# Nanobody edits against a RelE/StbE family toxin

The target was a bacterial type II toxin-antitoxin system mRNA interferase toxin of the RelE/StbE family.

Target sequence: MFQLYTTPTFERKLKTFLKRHPELKEEVKKKLNFLITNPFSSQLRVHKLSGKLRNEWALWLTYEYRILFLIESNKIFLTNIGSHDEIY

Starting nanobody, numbered sequentially along the chain: EVQLVESGGGLVQPGGSLTLSCAASGFTFSRSSMAWYRQAPGKKRELVAFIMSVGIKIMMDSVKGRFTISRDNAKNSVYLQMNSLRAEDTAVYYCAAYGPGSPNISWGQGTLVTVSS

All structures and binding outcomes here were computed, not measured.

## V54N

The model suggested that V54N left affinity far lower than before. In the starting design, CDR2 residue Val54 rested against target Leu14 and Lys15, whereas the mutant could not be placed reliably on the target. A polar amide probably suited this greasy patch poorly. The starting sequence remained the working design.

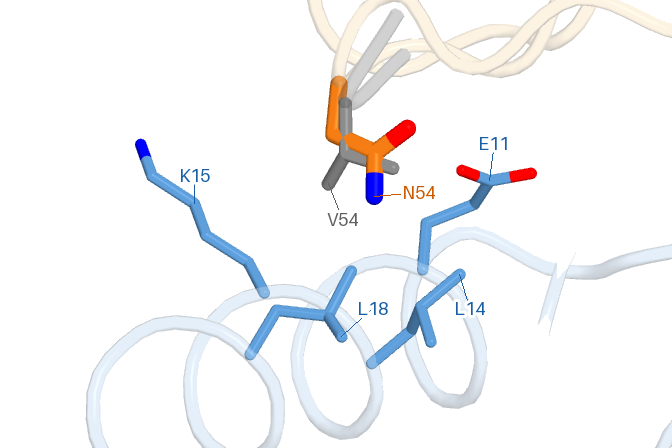
V54N overlaid on the earlier pose, with the old side chain gray, the new one orange, and target Glu11, Leu14, Lys15 and Leu18 blue. The close-ups each come from a single predicted structure, whose polar contacts are dashed; the text follows the consensus of the predictions, so the two can differ.

## I56W and Y98R

Against the working design, the I56W and Y98R mutant won on predicted affinity, and both edits were kept. Binder Ile56 had touched target Lys25, Val28 and Lys29; the larger tryptophan gave up Lys25 and added Leu14, Leu18 and Leu32. In CDR3, Arg98 preserved the packing against target Tyr5 and added a hydrogen bond to the Thr6 backbone.

Elsewhere, binder Tyr37 gained contacts with target Gln3 and Leu4, while binder Ser33 lost its hydrogen bonds. Wider hydrophobic coverage or the new backbone bonds may have helped, but neither edit could be credited alone.

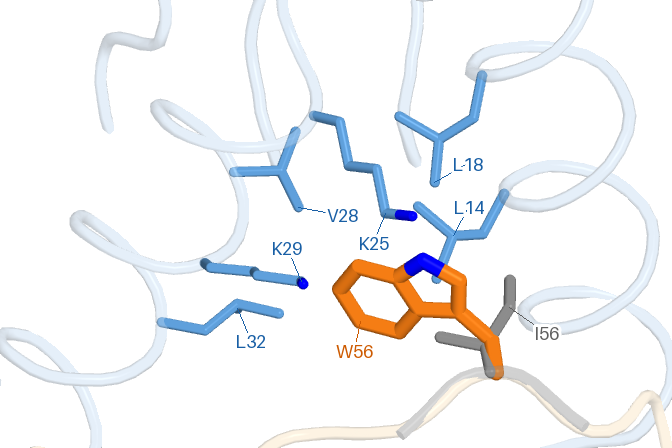
I56W among target Leu14, Leu18, Val28, Lys29 and Leu32, with the old binder overlaid on the new pose.

## F50H and W56E

In silico, affinity declined sharply with F50H and W56E, and no dependable complex emerged. Binder Phe50 had covered target Leu4 and Thr6, and Trp56 had lain on a leucine-rich helical surface. Both replacements were more polar, and burying a glutamate among leucines would likely have been costly.

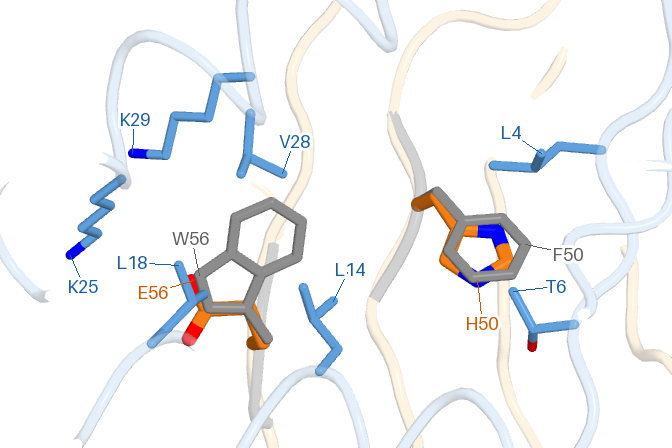
W56E and F50H overlaid on the earlier pose, near target Leu4, Thr6, Leu14, Leu18 and Val28.

## I105L

The computed verdict on I105L was improved binding, and the edit joined the working design. Like isoleucine, binder Leu105 packed against target Gln3 and Tyr5 and made a backbone hydrogen bond to Tyr5. Nearby, binder Pro103 gained a backbone hydrogen bond to target Lys75. Leucine's different branching may have let CDR3 settle better, though its own contacts did not explain the gain.

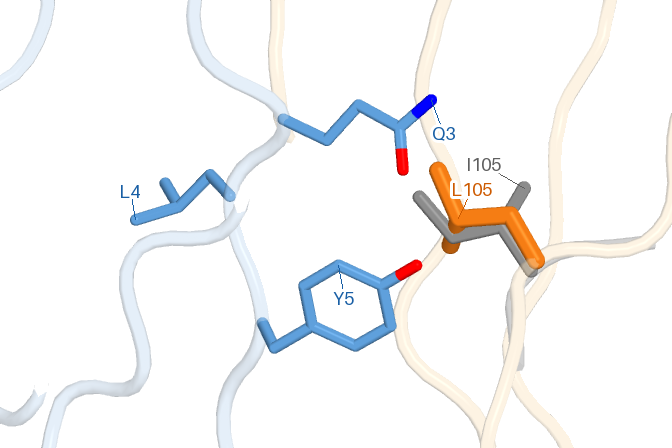
I105L beside target Gln3, Leu4 and Tyr5.

## S33R

When introduced into the working design, S33R severely impaired predicted binding. In CDR1, Ser33 had only grazed target Thr6 and Glu11. Arginine packed against both, hydrogen-bonding to Thr6 and forming a salt bridge with Glu11. However, Glu11 lost its backbone hydrogen bond from binder Ser53 and its packing with binder Val54. The bulky side chain apparently disturbed more than its salt bridge repaid.

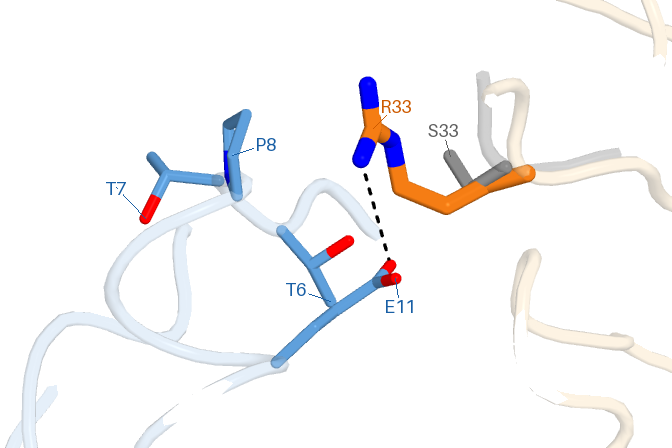
S33R beside target Thr6, Thr7, Pro8 and Glu11.

## I58T

The model put affinity lower than before with I58T. Binder Ile58 had leaned on target Leu32, but threonine met Ile36 instead and the pose shifted. Framework residues Tyr37 and Glu46 lost contacts with the target's N-terminal residues, and binder Arg31 approached the like-charged target Arg12. Although binder Ser33 regained a hydrogen bond, the result suggested that a larger, nonpolar residue at 58 helped seat the nanobody.

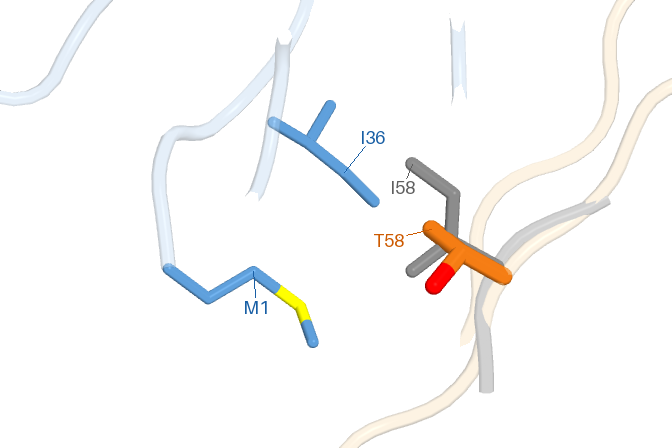
I58T with target Met1 and Ile36, the old binder overlaid on the new pose.

## F50L and S53R

The F50L and S53R mutant lost heavily to the working design on predicted affinity, and its placement was uncertain. Binder Ser53 had held target Glu11 through both backbone and side-chain hydrogen bonds, an arrangement that arginine may have been too long to preserve. Leucine at binder position 50 also offered less surface to target Leu4 and Thr6. Either edit could have been responsible.

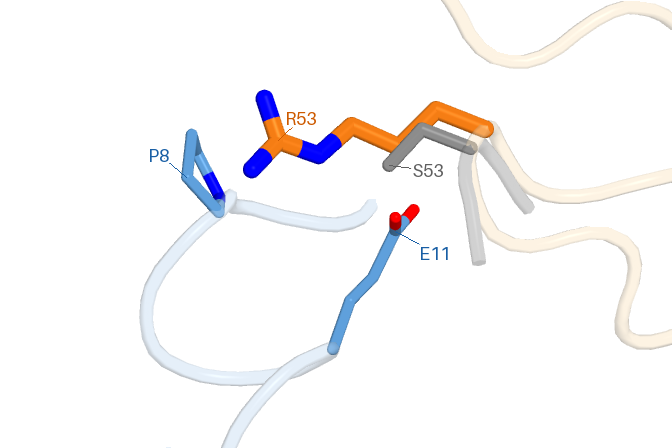
S53R near target Pro8 and Glu11.

## S33I and V54I

Computed affinity fell far below that of the working design with S33I and V54I. Binder Ser33 and Val54 had both bordered target Glu11, so two larger nonpolar side chains may have crowded its carboxylate. With no trustworthy model of the mutant complex, this remained an inference.

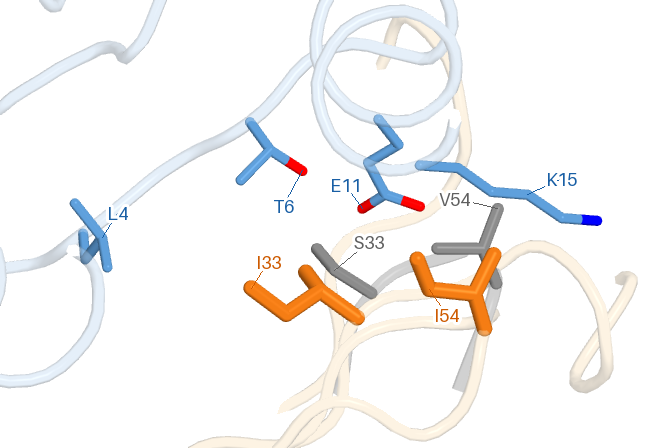
V54I and S33I with target Leu4, Thr6, Glu11 and Lys15.

## S53D and R98F

For S53D with R98F, the prediction was strongly impaired binding, with no well-defined binding mode. Aspartate put a negative charge where binder Ser53 had bonded to target Glu11, inviting repulsion. Phenylalanine might still have packed against target Tyr5, but its side chain could not replace the hydrogen bond from binder Arg98 to the target's Thr6 backbone.

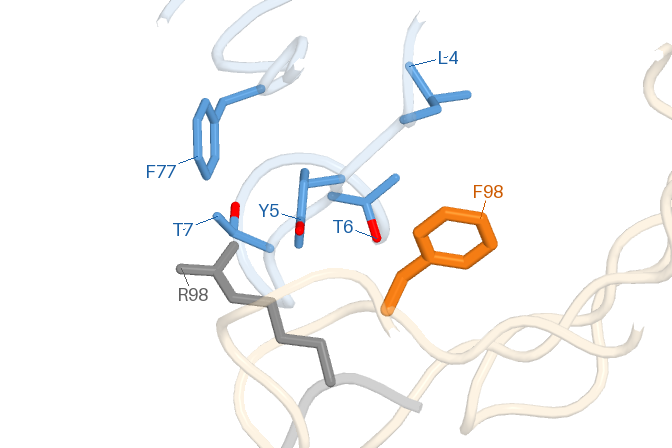
R98F near target Tyr5, Thr6 and Phe77.

## M52K and L105K

Introduced together, M52K and L105K greatly weakened modelled binding, and the complex could not be predicted with confidence. Binder Met52 had nestled against target Phe10, Glu11 and Leu14, and binder Leu105 against target Gln3 and Tyr5. Each edit put a charge into a packing position, where shedding water probably cost more than any attraction to Glu11 could return.

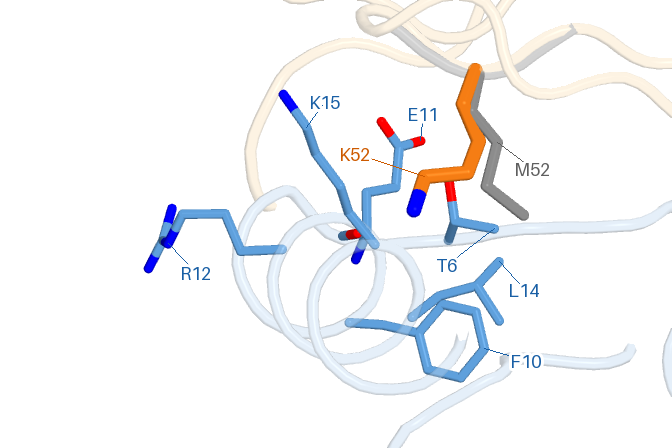
M52K overlaid on the earlier pose, near target Thr6, Phe10, Glu11 and Leu14.

## S53T and L105P

The model suggested that S53T with L105P left affinity much lower. Binder Thr53 kept both hydrogen bonds to target Glu11, whereas binder Pro105 made no lasting contact. Proline lacks a backbone NH and restricts the chain, which could explain the lost bond to target Tyr5. Framework contacts with target Met1 and Leu4 also disappeared. Proline was the likelier cause, though neither edit was tested alone.

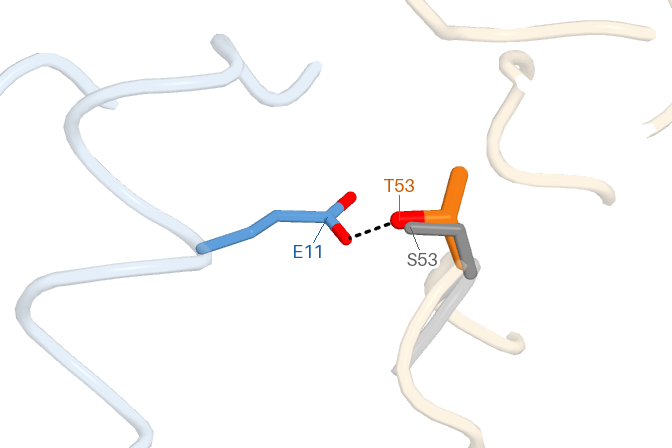
S53T beside target Glu11.

## W56L and I58L

Against the working design, the W56L and I58L mutant won on predicted affinity, and both edits were carried forward. Binder Leu56 touched target Leu18, Lys25 and Lys29, a smaller footprint than tryptophan's. Binder Leu58 kept target Leu32 and added Lys29. Binder Val54 returned to target Leu14, and binder Ser33 again hydrogen-bonded to target Glu11, although some other packing was lost. The two leucines may have fitted the helices while leaving their neighbours more room.

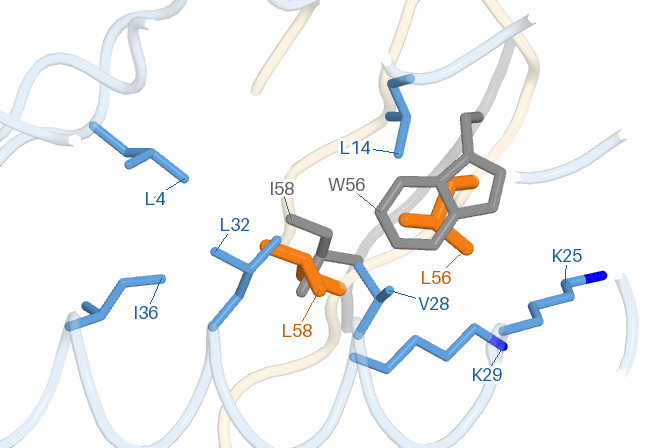
W56L and I58L with target Leu14, Lys25, Val28, Lys29, Leu32 and Ile36.

## L56N and N104E

In silico, the affinity of the L56N and N104E mutant dropped steeply, and no convincing complex was found. Binder Asn104 had hydrogen-bonded to target Lys75, which glutamate could in principle have attracted. Any such benefit may have been outweighed by exchanging the packing of binder Leu56 for a polar amide.

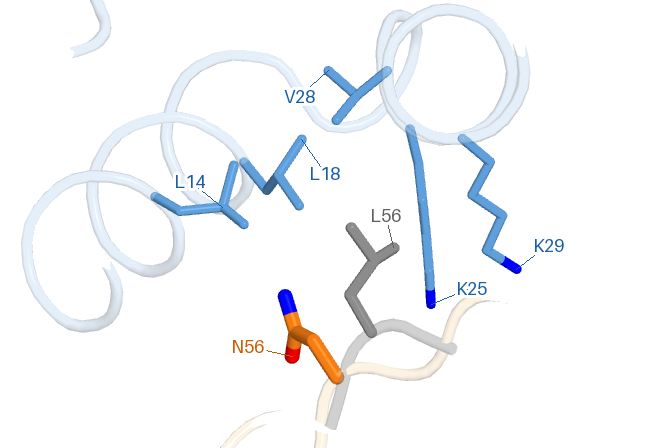
L56N among target Leu14, Leu18, Lys25, Val28 and Lys29.

## L56R and L105I

The computed verdict on L56R with L105I was a large impairment, and the binding geometry was unresolved. L105I undid an earlier gain, but isoleucine there had still allowed a defined complex. Arginine at binder position 56 therefore probably contributed, by bringing a positive charge to the site between target Leu18, Lys25 and Lys29.

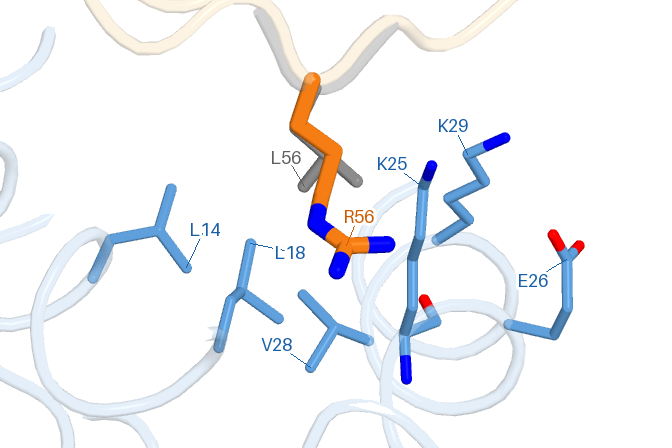
L56R overlaid on the earlier pose, near target Leu18, Lys25, Glu26 and Lys29.

## V54D and K57W

Adding V54D and K57W badly impaired predicted binding and left no credible pose. Binder Val54 had packed against target Leu14 and Lys15, while binder Lys57 had only brushed target Lys29. The result echoed V54N, suggesting that position 54 needed nonpolar contact more than a charge partner for Lys15, although the tryptophan may also have interfered.

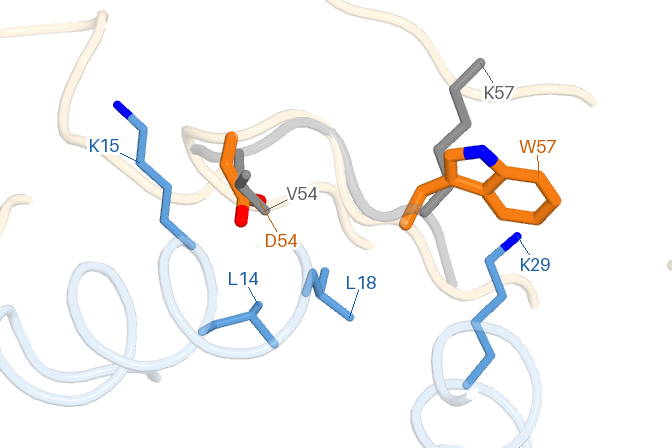
V54D and K57W overlaid on the earlier pose, with target Leu14, Lys15, Leu18 and Lys29.

## R98Q and L105T

According to the model, R98Q with L105T left affinity far lower. Binder Gln98 retained the contacts with target Tyr5 and the Thr6 backbone but lost Phe77, which arginine had come to touch. Binder Thr105 hydrogen-bonded to target Tyr5 but lacked leucine's packing and backbone bond. Binder Asn104 also released target Lys75. Together, the shorter side chains seemed to loosen CDR3 from the target's strands.

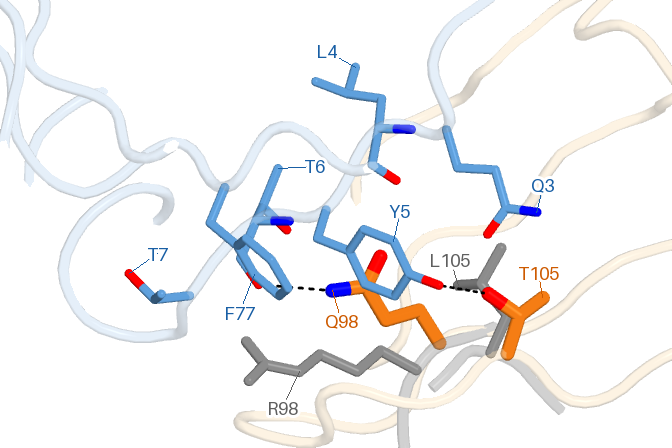
R98Q and L105T with target Gln3, Tyr5, Thr6 and Phe77.

## L56H and N104Q

The L56H and N104Q mutant lost by a wide margin on predicted affinity. Binder His56 kept target Leu18 but traded Lys25 and Lys29 for Lys15. Binder Gln104 only skimmed target Tyr5 and Lys75, without asparagine's hydrogen bond. Poorer packing across the helices, the missing bond or both could have explained the decline.

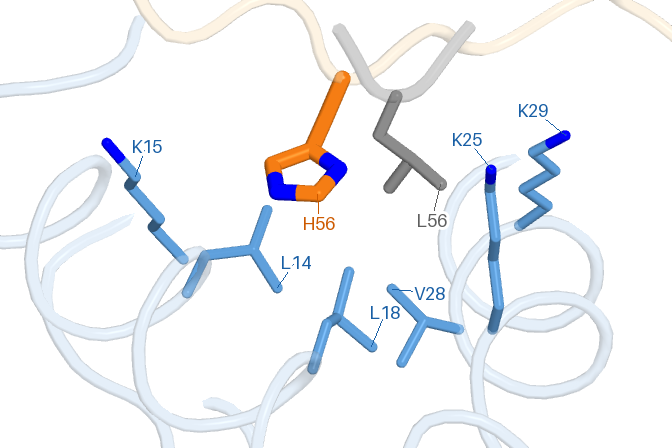
L56H near target Lys15, Leu18, Lys25 and Lys29.

## R31H and P103T

In silico, the R31H and P103T mutant was about on par with the working design, and the edits were not kept. Binder position 31 hardly reached target Glu11 with either side chain. Binder position 103 bonded to target Lys75 through its backbone, which threonine also did. Neither side chain appeared to carry much of the interface.

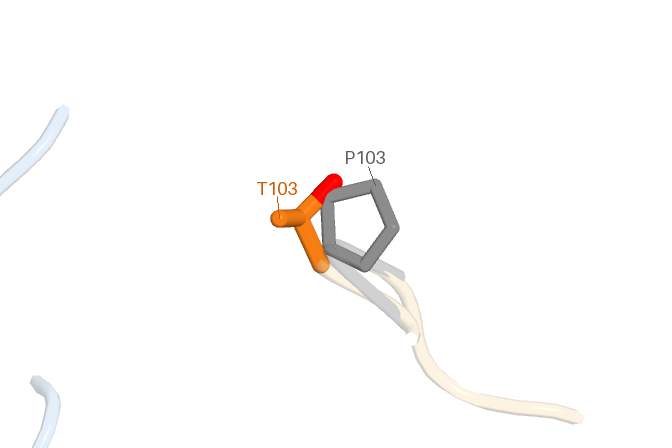
P103T, with no target residue close enough to be drawn.

## The final design

The best design came from the W56L and I58L mutant. Relative to the start it carried I56L, I58L, Y98R and I105L, and it was predicted to bind far better, with a confidently modelled interface.

Final sequence: EVQLVESGGGLVQPGGSLTLSCAASGFTFSRSSMAWYRQAPGKKRELVAFIMSVGLKLMMDSVKGRFTISRDNAKNSVYLQMNSLRAEDTAVYYCAARGPGSPNLSWGQGTLVTVSS

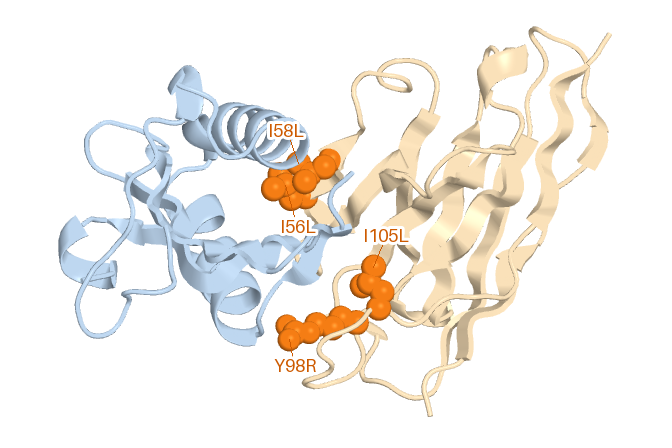
The final complex, with the target pale blue, the binder pale orange and side chains that differ from the start as orange spheres.

## What this target wanted from a binder

Against the target's helices, the predictions favored nonpolar CDR2 side chains: Met52, Val54, Leu56 and Leu58, with Phe50 covering the neighbouring strand. Fit seemed to matter more than size, since the leucine pair outperformed tryptophan with isoleucine. Around target Glu11, they favored small hydrogen-bonding serines at binder positions 33 and 53.

Along the target's strands, the preferred CDR3 had Arg98 and Leu105 packing against target Tyr5 and forming hydrogen bonds involving the backbone, while binder Asn104 reached target Lys75. Binder positions 31 and 103 tolerated the one pair of replacements tried.

The predictions argued against polar or charged residues at the nonpolar positions, even beside target lysines, and against bulk around Glu11 or proline at binder position 105. Much of that evidence came from paired edits; the clearest single warnings were V54N, S33R and I58T.